Biochemist: An arginine on one of the target's helices sits among the nanobody's polar side chains. The target is a YbaB/EbfC family nucleoid-associated protein from Katanobacteria, possibly just one domain, and both chains are numbered sequentially.

Target: MFEQMKQLNDLRKQGQKLKSEMERISVEVSEGDVRIKIRGDQEIEEITVDGEKRDDLKKALNKAIKESQKEVSKKLSGMLMDMKVPGL

Starting nanobody: EVQLVESGGGLVQPGGSLRLSCTTSTSLLNFLFLGWYRQAPGKQRELVASISNRGSTDYADSMKGRFTISRDNARNTVFLEMNNLTTEDTAVYYCNALQFILFRGIQDYWGQGTQVTVSS

Predicted complex (target, then binder):
């Protein structure tokens, strides 16, 4: 049995499950005049300030969050290959 | 978005060789695994070869000794050298990348495929 193939299958299975669960979660919070709706994968769905949509803030914050996730994930990917984390 | 583009497929005689290339739109270091899969008519897609971000390679048993996966990080390109081809190797060959993204899980990227036909 190829160990790397097992890792590939496990990663796909758990990754698809995690993706589905994270995208399904949605949370809405309010702080003063600001309202934010955000998913479990940290994708911001809506930002309003005083009832007005701020797509400029949504776009900028989503870009920042995605870049942060990518950089952290690159570092963690090296650690995952060293540790054989189950289900990842 | 991440894009994978395969090239190098074509028609080859039995016993011949081909080199497939897959160029990615981002650094290869972003992926946990890169790999080649193939799908022959009427069959399920199957793993041919994989290479990890640490350089470790693995092959399906039927490809051992005939196929070699390698990468060029500077060119964002993954290769599959295929030797001693037979008609059983006729298939569409797909490049694949697995990327881990914290809070988003595993992102699974596929190329469009390149046809390899081994025919006398």
């Amino acid at each position: 049995m190829f160990e790397q193939m097992k890792q590939l299958n496990d990663l796909r299975k758990q990754g698809q499950k995690l993706k589905s669960e994270m995208e399904r979660i949605s949370v809405e919070v309010s702080e003063g005049d600001v309202r934010i709706k955000i998913r479990g994968d940290q994708e911001i769905e809506e930002i309003t300030v005083d009832g007005e949509k701020r797509d400029d803030l949504k776009k900028a914050l989503n870009k920042a969050i995605k870049e942060s996730q990518k950089e952290v994930s690159k570092k963690l990917s090296g650690m995952l290959m060293d540790m054989k984390v189950p289900g990842l | 978005e991440v894009q994978l583009v395969e090239s190098g497929g074509g028609l080859v005689q039995p016993g011949g060789s081909l080199r497939l290339s897959c160029t990615t739109s981002t650094s290869l270091l972003n992926f946990l695994f890169l790999g080649w899969y193939r799908q022959a008519p009427g069959k399920q897609r199957e793993l041919v070869a994989s290479i990890s971000n640490r350089g470790s390679t693995d092959y399906a048993d039927s490809m051992k000794g005939r196929f070699t996966i390698s990468r060029d990080n500077a060119r964002n390109t993954v290769f599959l050298e295929m030797n001693n081809l037979t008609t059983e190797d006729t298939a569409v060959y797909y490049c694949n990348a697995l990327q881990f993204i914290l809070f988003r899980g595993i992102q699974d990227y596929w190329g469009q495929g390149t046809q390899v036909t081994v025919s006398s």

Structural biologist: That is the target's R12, which meets the binder's Y37, N96, L98 and D108. Every structure here is computed, and the effect of each substitution is inferred from those predictions, with nothing measured.

Biochemist: The binder's S56, in CDR2, has no steady target contact. How does S56N alter the interaction?

Structural biologist: It is predicted to strengthen it, so S56N becomes the incumbent. N56 has no steady contact either, and although the binder's L47 now reaches the target's Q4, the gain has no clear explanation.

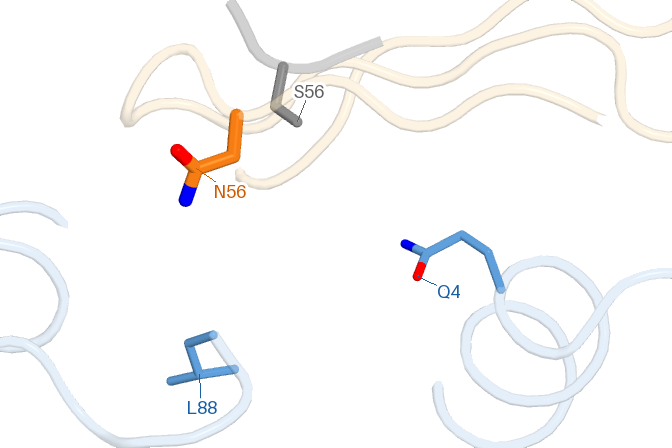
S56N near target Q4 and L88, with the old side chain gray, the new one orange and target residues blue. Dashes in these pictures mark polar contacts in a single prediction; the text goes by what most predictions agree on, which may be fewer bonds.

Biochemist: F33, in CDR1, packs against the target's L8 and L11. Should F33M keep, gain or lose binding?

Structural biologist: It is expected to keep it, and the incumbent stays. Methionine lies against target Q4, M5 and L8. Contacts appear at the target's N-terminus while the Y37 hydrogen bond to R12 disappears, perhaps an even trade.

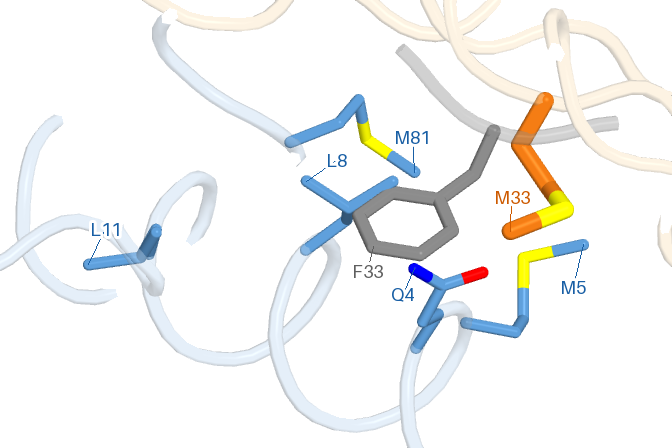
F33M with target Q4, M5, L8, L11 and M81.

Biochemist: R54, in CDR2, rests on the target's M81 and hydrogen-bonds to its backbone. Would R54K improve on the incumbent?

Structural biologist: No, the prediction is a lateral move, so R54 stays. Lysine still rests on M81 and forms a salt bridge with target D82, suggesting either long, positive side chain serves.

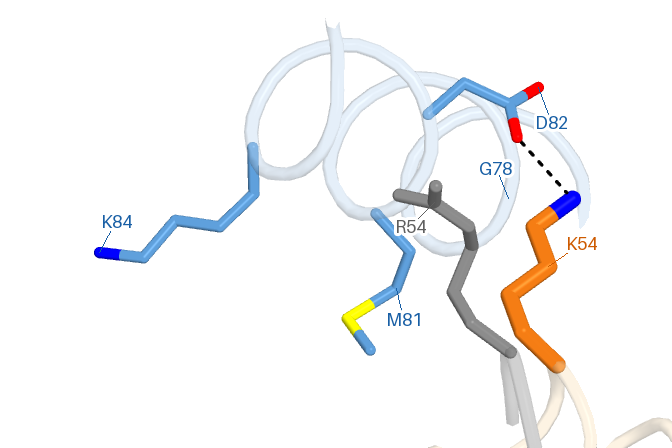
R54K with target G78, M81, D82 and K84.

Biochemist: F33 touches target L8 and L11, and N53 in CDR2 touches M81. What does F33L+N53D do to the interaction?

Structural biologist: It weakens in the prediction. No reliable pose emerges, so I cannot say which substitution is responsible.

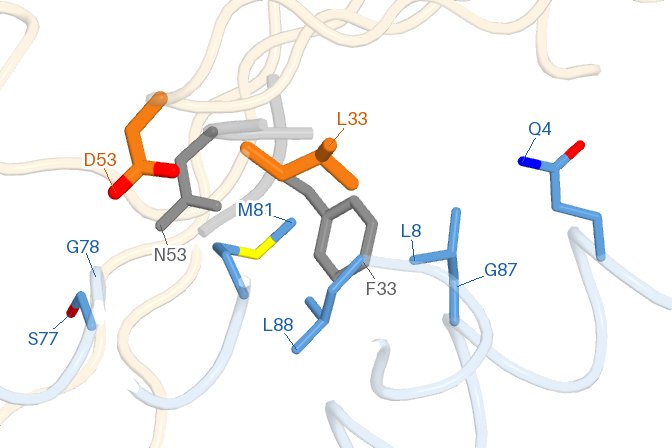
F33L+N53D with target Q4, L8, S77, M81 and L88.

Biochemist: In CDR3, L98 lies against the target's R12, and F103 against D41 and Q42. What is expected of L98G+F103Y?

Structural biologist: A large loss of predicted binding, with no dependable placement. Glycine removes the side chain beside R12 and may loosen the loop, but the tyrosine could also contribute.

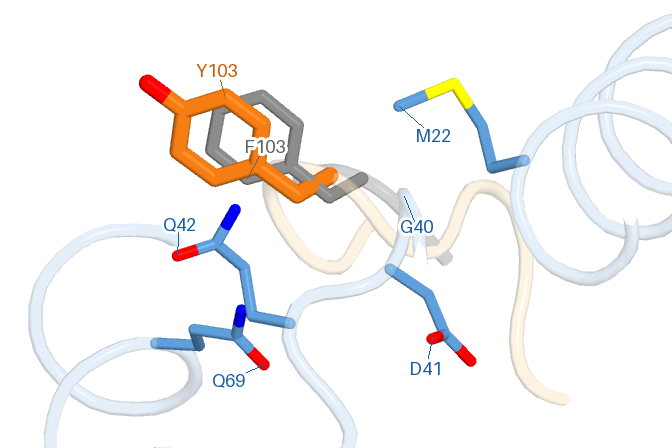
F103Y with target M22, G40, D41, Q42 and Q69.

Biochemist: F33 contacts target L8 and L11, while D58 in CDR2 contacts Q4. Would F33M+D58L be an improvement?

Structural biologist: Yes, a large predicted one, and it becomes the incumbent. M33 packs on target L8 and L88, and L58 on M1, Q4 and M5. The binder's N53 gains a hydrogen bond to S77, and R54 and N56 engage L88. F33M alone was neutral, which points to D58L, possibly in cooperation with it. Leucine probably suits those greasy methionines better than a carboxylate does.

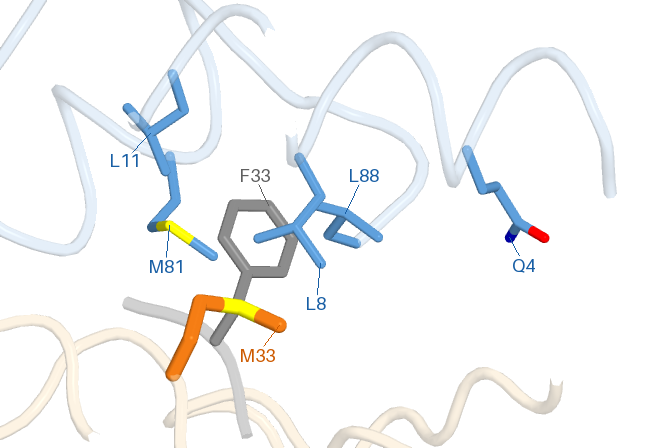
F33M with target Q4, L8, L11, M81 and L88.

Biochemist: L98 sits against target R12, and G105 in CDR3 grazes G15, L18 and K19. How does L98V+G105P change the interaction?

Structural biologist: The modelled interaction is greatly diminished, and the pose is uncertain. Proline may forbid a backbone shape that glycine allows, or valine may be too short for R12.

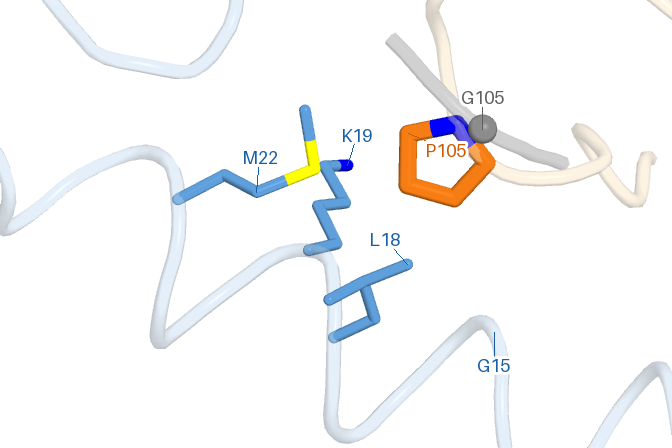
G105P with target G15, L18, K19 and M22.

Biochemist: F100, in CDR3, packs on the target's S73 and L80. Does F100L keep, gain or lose binding?

Structural biologist: It is predicted to lose a great deal. Leucine only brushes those residues, and the CDR2 contacts with S77 and L88 go too. The larger ring probably fills space against this helix and steadies the whole pose.

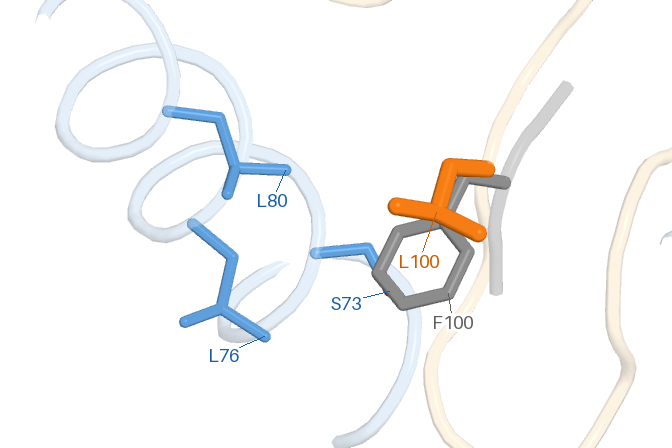
F100L with target S73, L76 and L80.

Biochemist: In CDR3, Q99 grazes target K70, while I106 packs on G15 and shares a backbone hydrogen bond with it. Would Q99K+I106L beat the incumbent?

Structural biologist: No, it is a severe predicted setback, without a trustworthy pose. Lysine could repel K70, or leucine could fit poorly against G15; the trial cannot separate them.

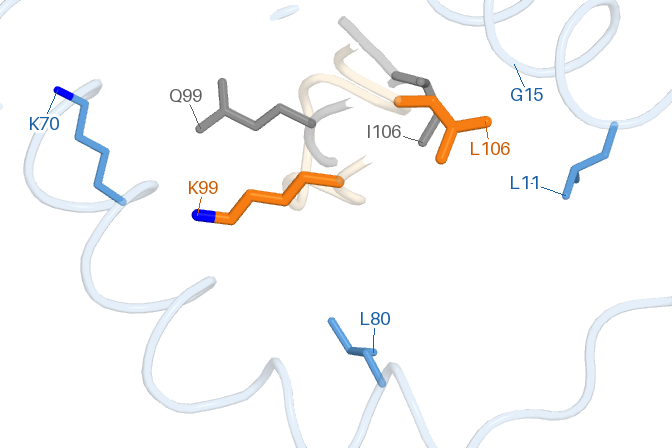
Q99K+I106L with target L11, G15, K70 and L80.

Biochemist: N53 hydrogen-bonds to target S77. R54 pairs with D82 and bonds to the backbone of V85 and L88. What is the effect of N53I+R54Y?

Structural biologist: The predicted interaction is much weaker. Isoleucine hardly reaches S77, while tyrosine packs on G78 and M81 and bonds to the backbone of S77 and G78. Those contacts apparently cannot replace the lost salt bridge and hydrogen bonds.

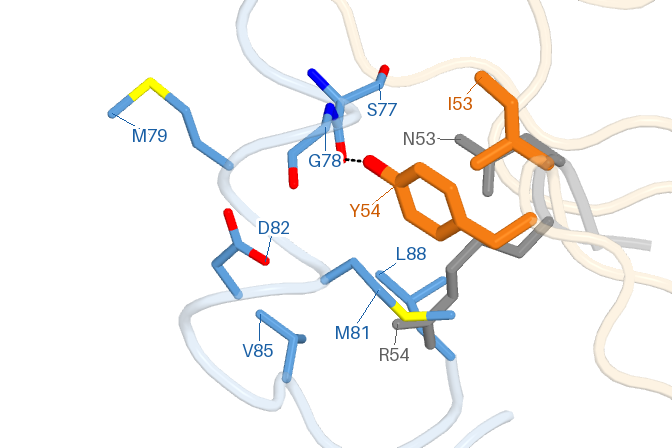
N53I+R54Y with target S77, G78, M81, D82 and L88.

Biochemist: R54 has those same partners. R104, in CDR3, forms salt bridges with target D41 and E43 and a hydrogen bond with Q69, though R39 and K66 are close. How should R54F+R104S fare?

Structural biologist: It is expected to lose binding heavily, and no convincing pose remains. Removing positive charge from two acidic sites is a plausible cause, but their shares are unknown.

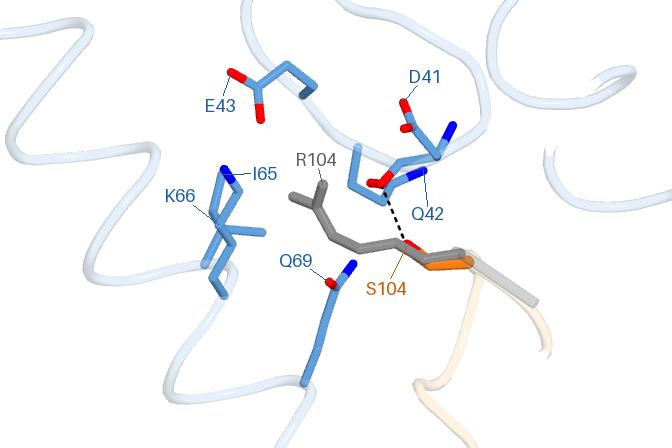
R104S with target D41, Q42, E43, K66 and Q69.

Biochemist: L32, in CDR1, touches the target's S77 and M81. Is L32V worth swapping in?

Structural biologist: No, it is predicted to be about level, so L32 stays. Valine gives up S77 but keeps M81, which may be the more useful contact.

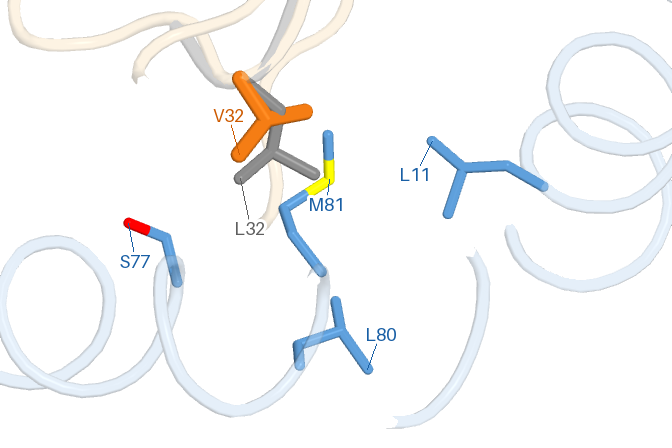
L32V with target L11, S77, L80 and M81.

Biochemist: Also in CDR1, L29 has no steady contact, and N30 hydrogen-bonds to target K74. How does L29Y+N30D alter the interaction?

Structural biologist: The computed interaction is enhanced, and both substitutions join the incumbent. D30 forms salt bridges with target K70 and K74, whereas Y29 only skims K74. Charge pairing is the likely reason, though neither substitution appears alone.

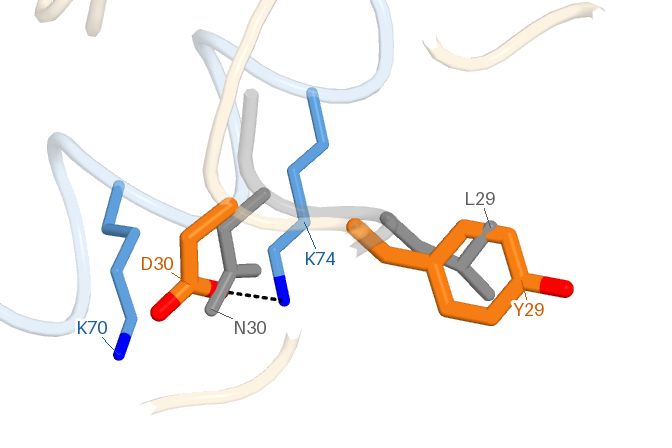
L29Y+N30D with target K70 and K74.

Biochemist: L58 covers target M1, Q4, M5 and L88, and F103 touches Q42. Is L58I+F103L likely to keep, gain or lose binding?

Structural biologist: The prediction is a loss. I58 no longer reaches M1, while L103 still touches Q42. Either isoleucine's different branching or the missing ring could be the cost.

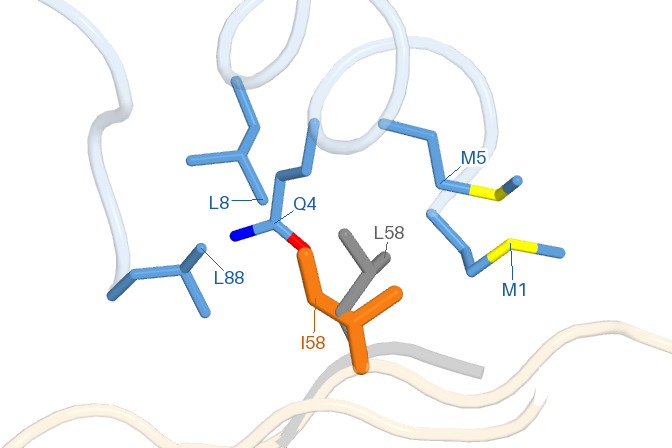
L58I with target M1, Q4, M5, L8 and L88.

Biochemist: R54 pairs with target D82 and bonds to the L88 backbone. Would R54E improve our design?

Structural biologist: No, the model shows a large setback. Glutamate makes only glancing contact with G78 and L88. It cannot donate that hydrogen bond and probably repels D82. Since lysine was tolerated, positive charge seems to be what matters.

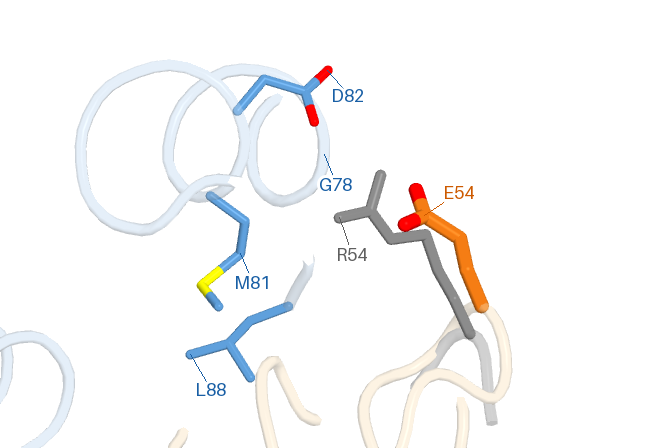
R54E with target G78, M81, D82 and L88.

Biochemist: L102, in CDR3, packs on target L76 and makes a backbone hydrogen bond to S73. What does L102S do?

Structural biologist: It diminishes the predicted interaction. Serine keeps the S73 bond and adds one to the Q69 backbone, but leaves L76. The lost hydrophobic packing probably outweighs the new bond.

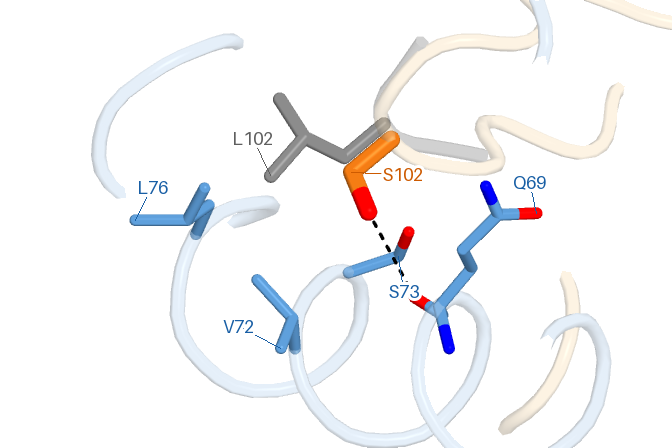
L102S with target Q69, V72, S73 and L76.

Biochemist: L32 rests on target S77 and M81, and L102 on L76 beside its S73 bond. Should L32A+L102M keep, gain or lose binding?

Structural biologist: A large loss is expected. Alanine has no steady contact, whereas methionine keeps the bond and packs on V72 and L76. I suspect the lost M81 contact, which valine preserved, but cannot clear the methionine.

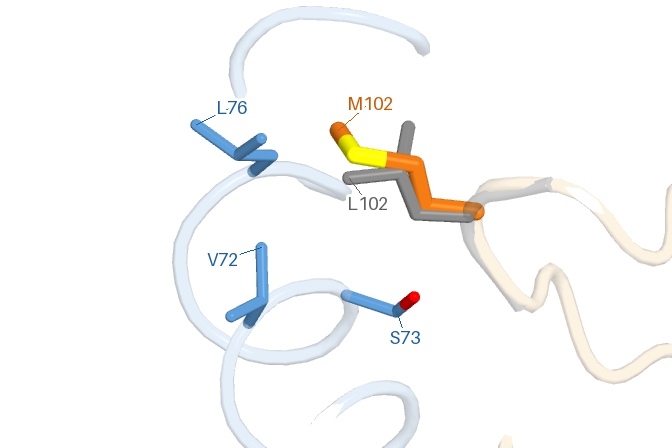
L102M with target V72, S73 and L76.

Biochemist: N96, in CDR3, hydrogen-bonds to target R12, and L102 still meets S73 and L76. Would N96D+L102F be a step up?

Structural biologist: No, a predicted step down. D96 forms a salt bridge with R12, and F102 packs on V72 and L76 while keeping the S73 bond. The binder's D108 loses its packing on R12, but the contacts do not clearly explain the decline.

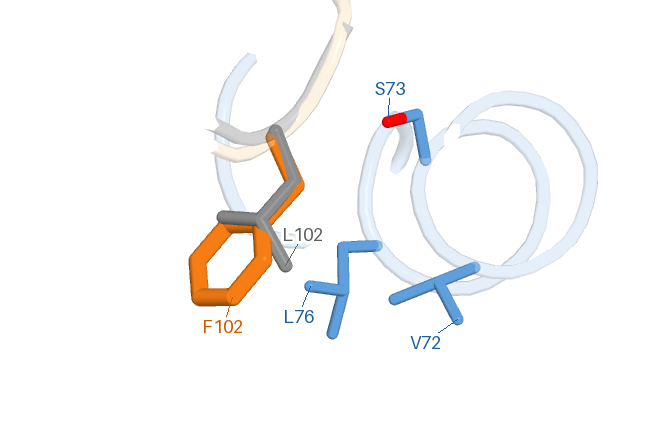
L102F with target V72, S73 and L76.

Biochemist: Which design is best overall?

Structural biologist: The one carrying L29Y+N30D+F33M+S56N+D58L. It is predicted to be far better than the start, with a confidently modelled interface.

Final nanobody: EVQLVESGGGLVQPGGSLRLSCTTSTSLYDFLMLGWYRQAPGKQRELVASISNRGNTLYADSMKGRFTISRDNARNTVFLEMNNLTTEDTAVYYCNALQFILFRGIQDYWGQGTQVTVSS

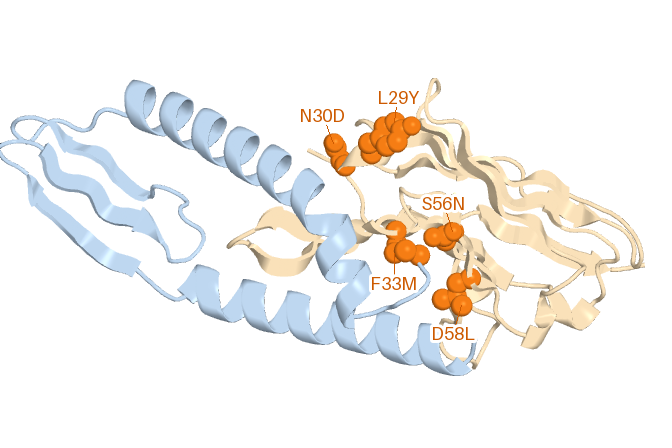
The final complex, with the target pale blue, the binder pale orange and side chains that differ from the start as orange spheres.

Biochemist: What does this target want from a binder?

Structural biologist: The predictions favor hydrophobic packing flanked by matched charges. On the binder, that means leucine at 58 against the target's N-terminal methionines, methionine at 33 against L8, leucine or valine at 32 against M81, phenylalanine at 100 against S73 and L80, and leucine at 102 against L76. Position 54 needs a positive side chain for D82, and aspartate at 30 appears to suit K70 and K74.

They also favor keeping N53, L98, G105, I106 and R104, though the evidence comes only from paired substitutions, and the contacts argue for preserving the polar group around the target's R12. Avoid a negative charge at 54, a smaller side chain at 100 or 102, and assuming that an extra salt bridge or hydrogen bond guarantees a gain.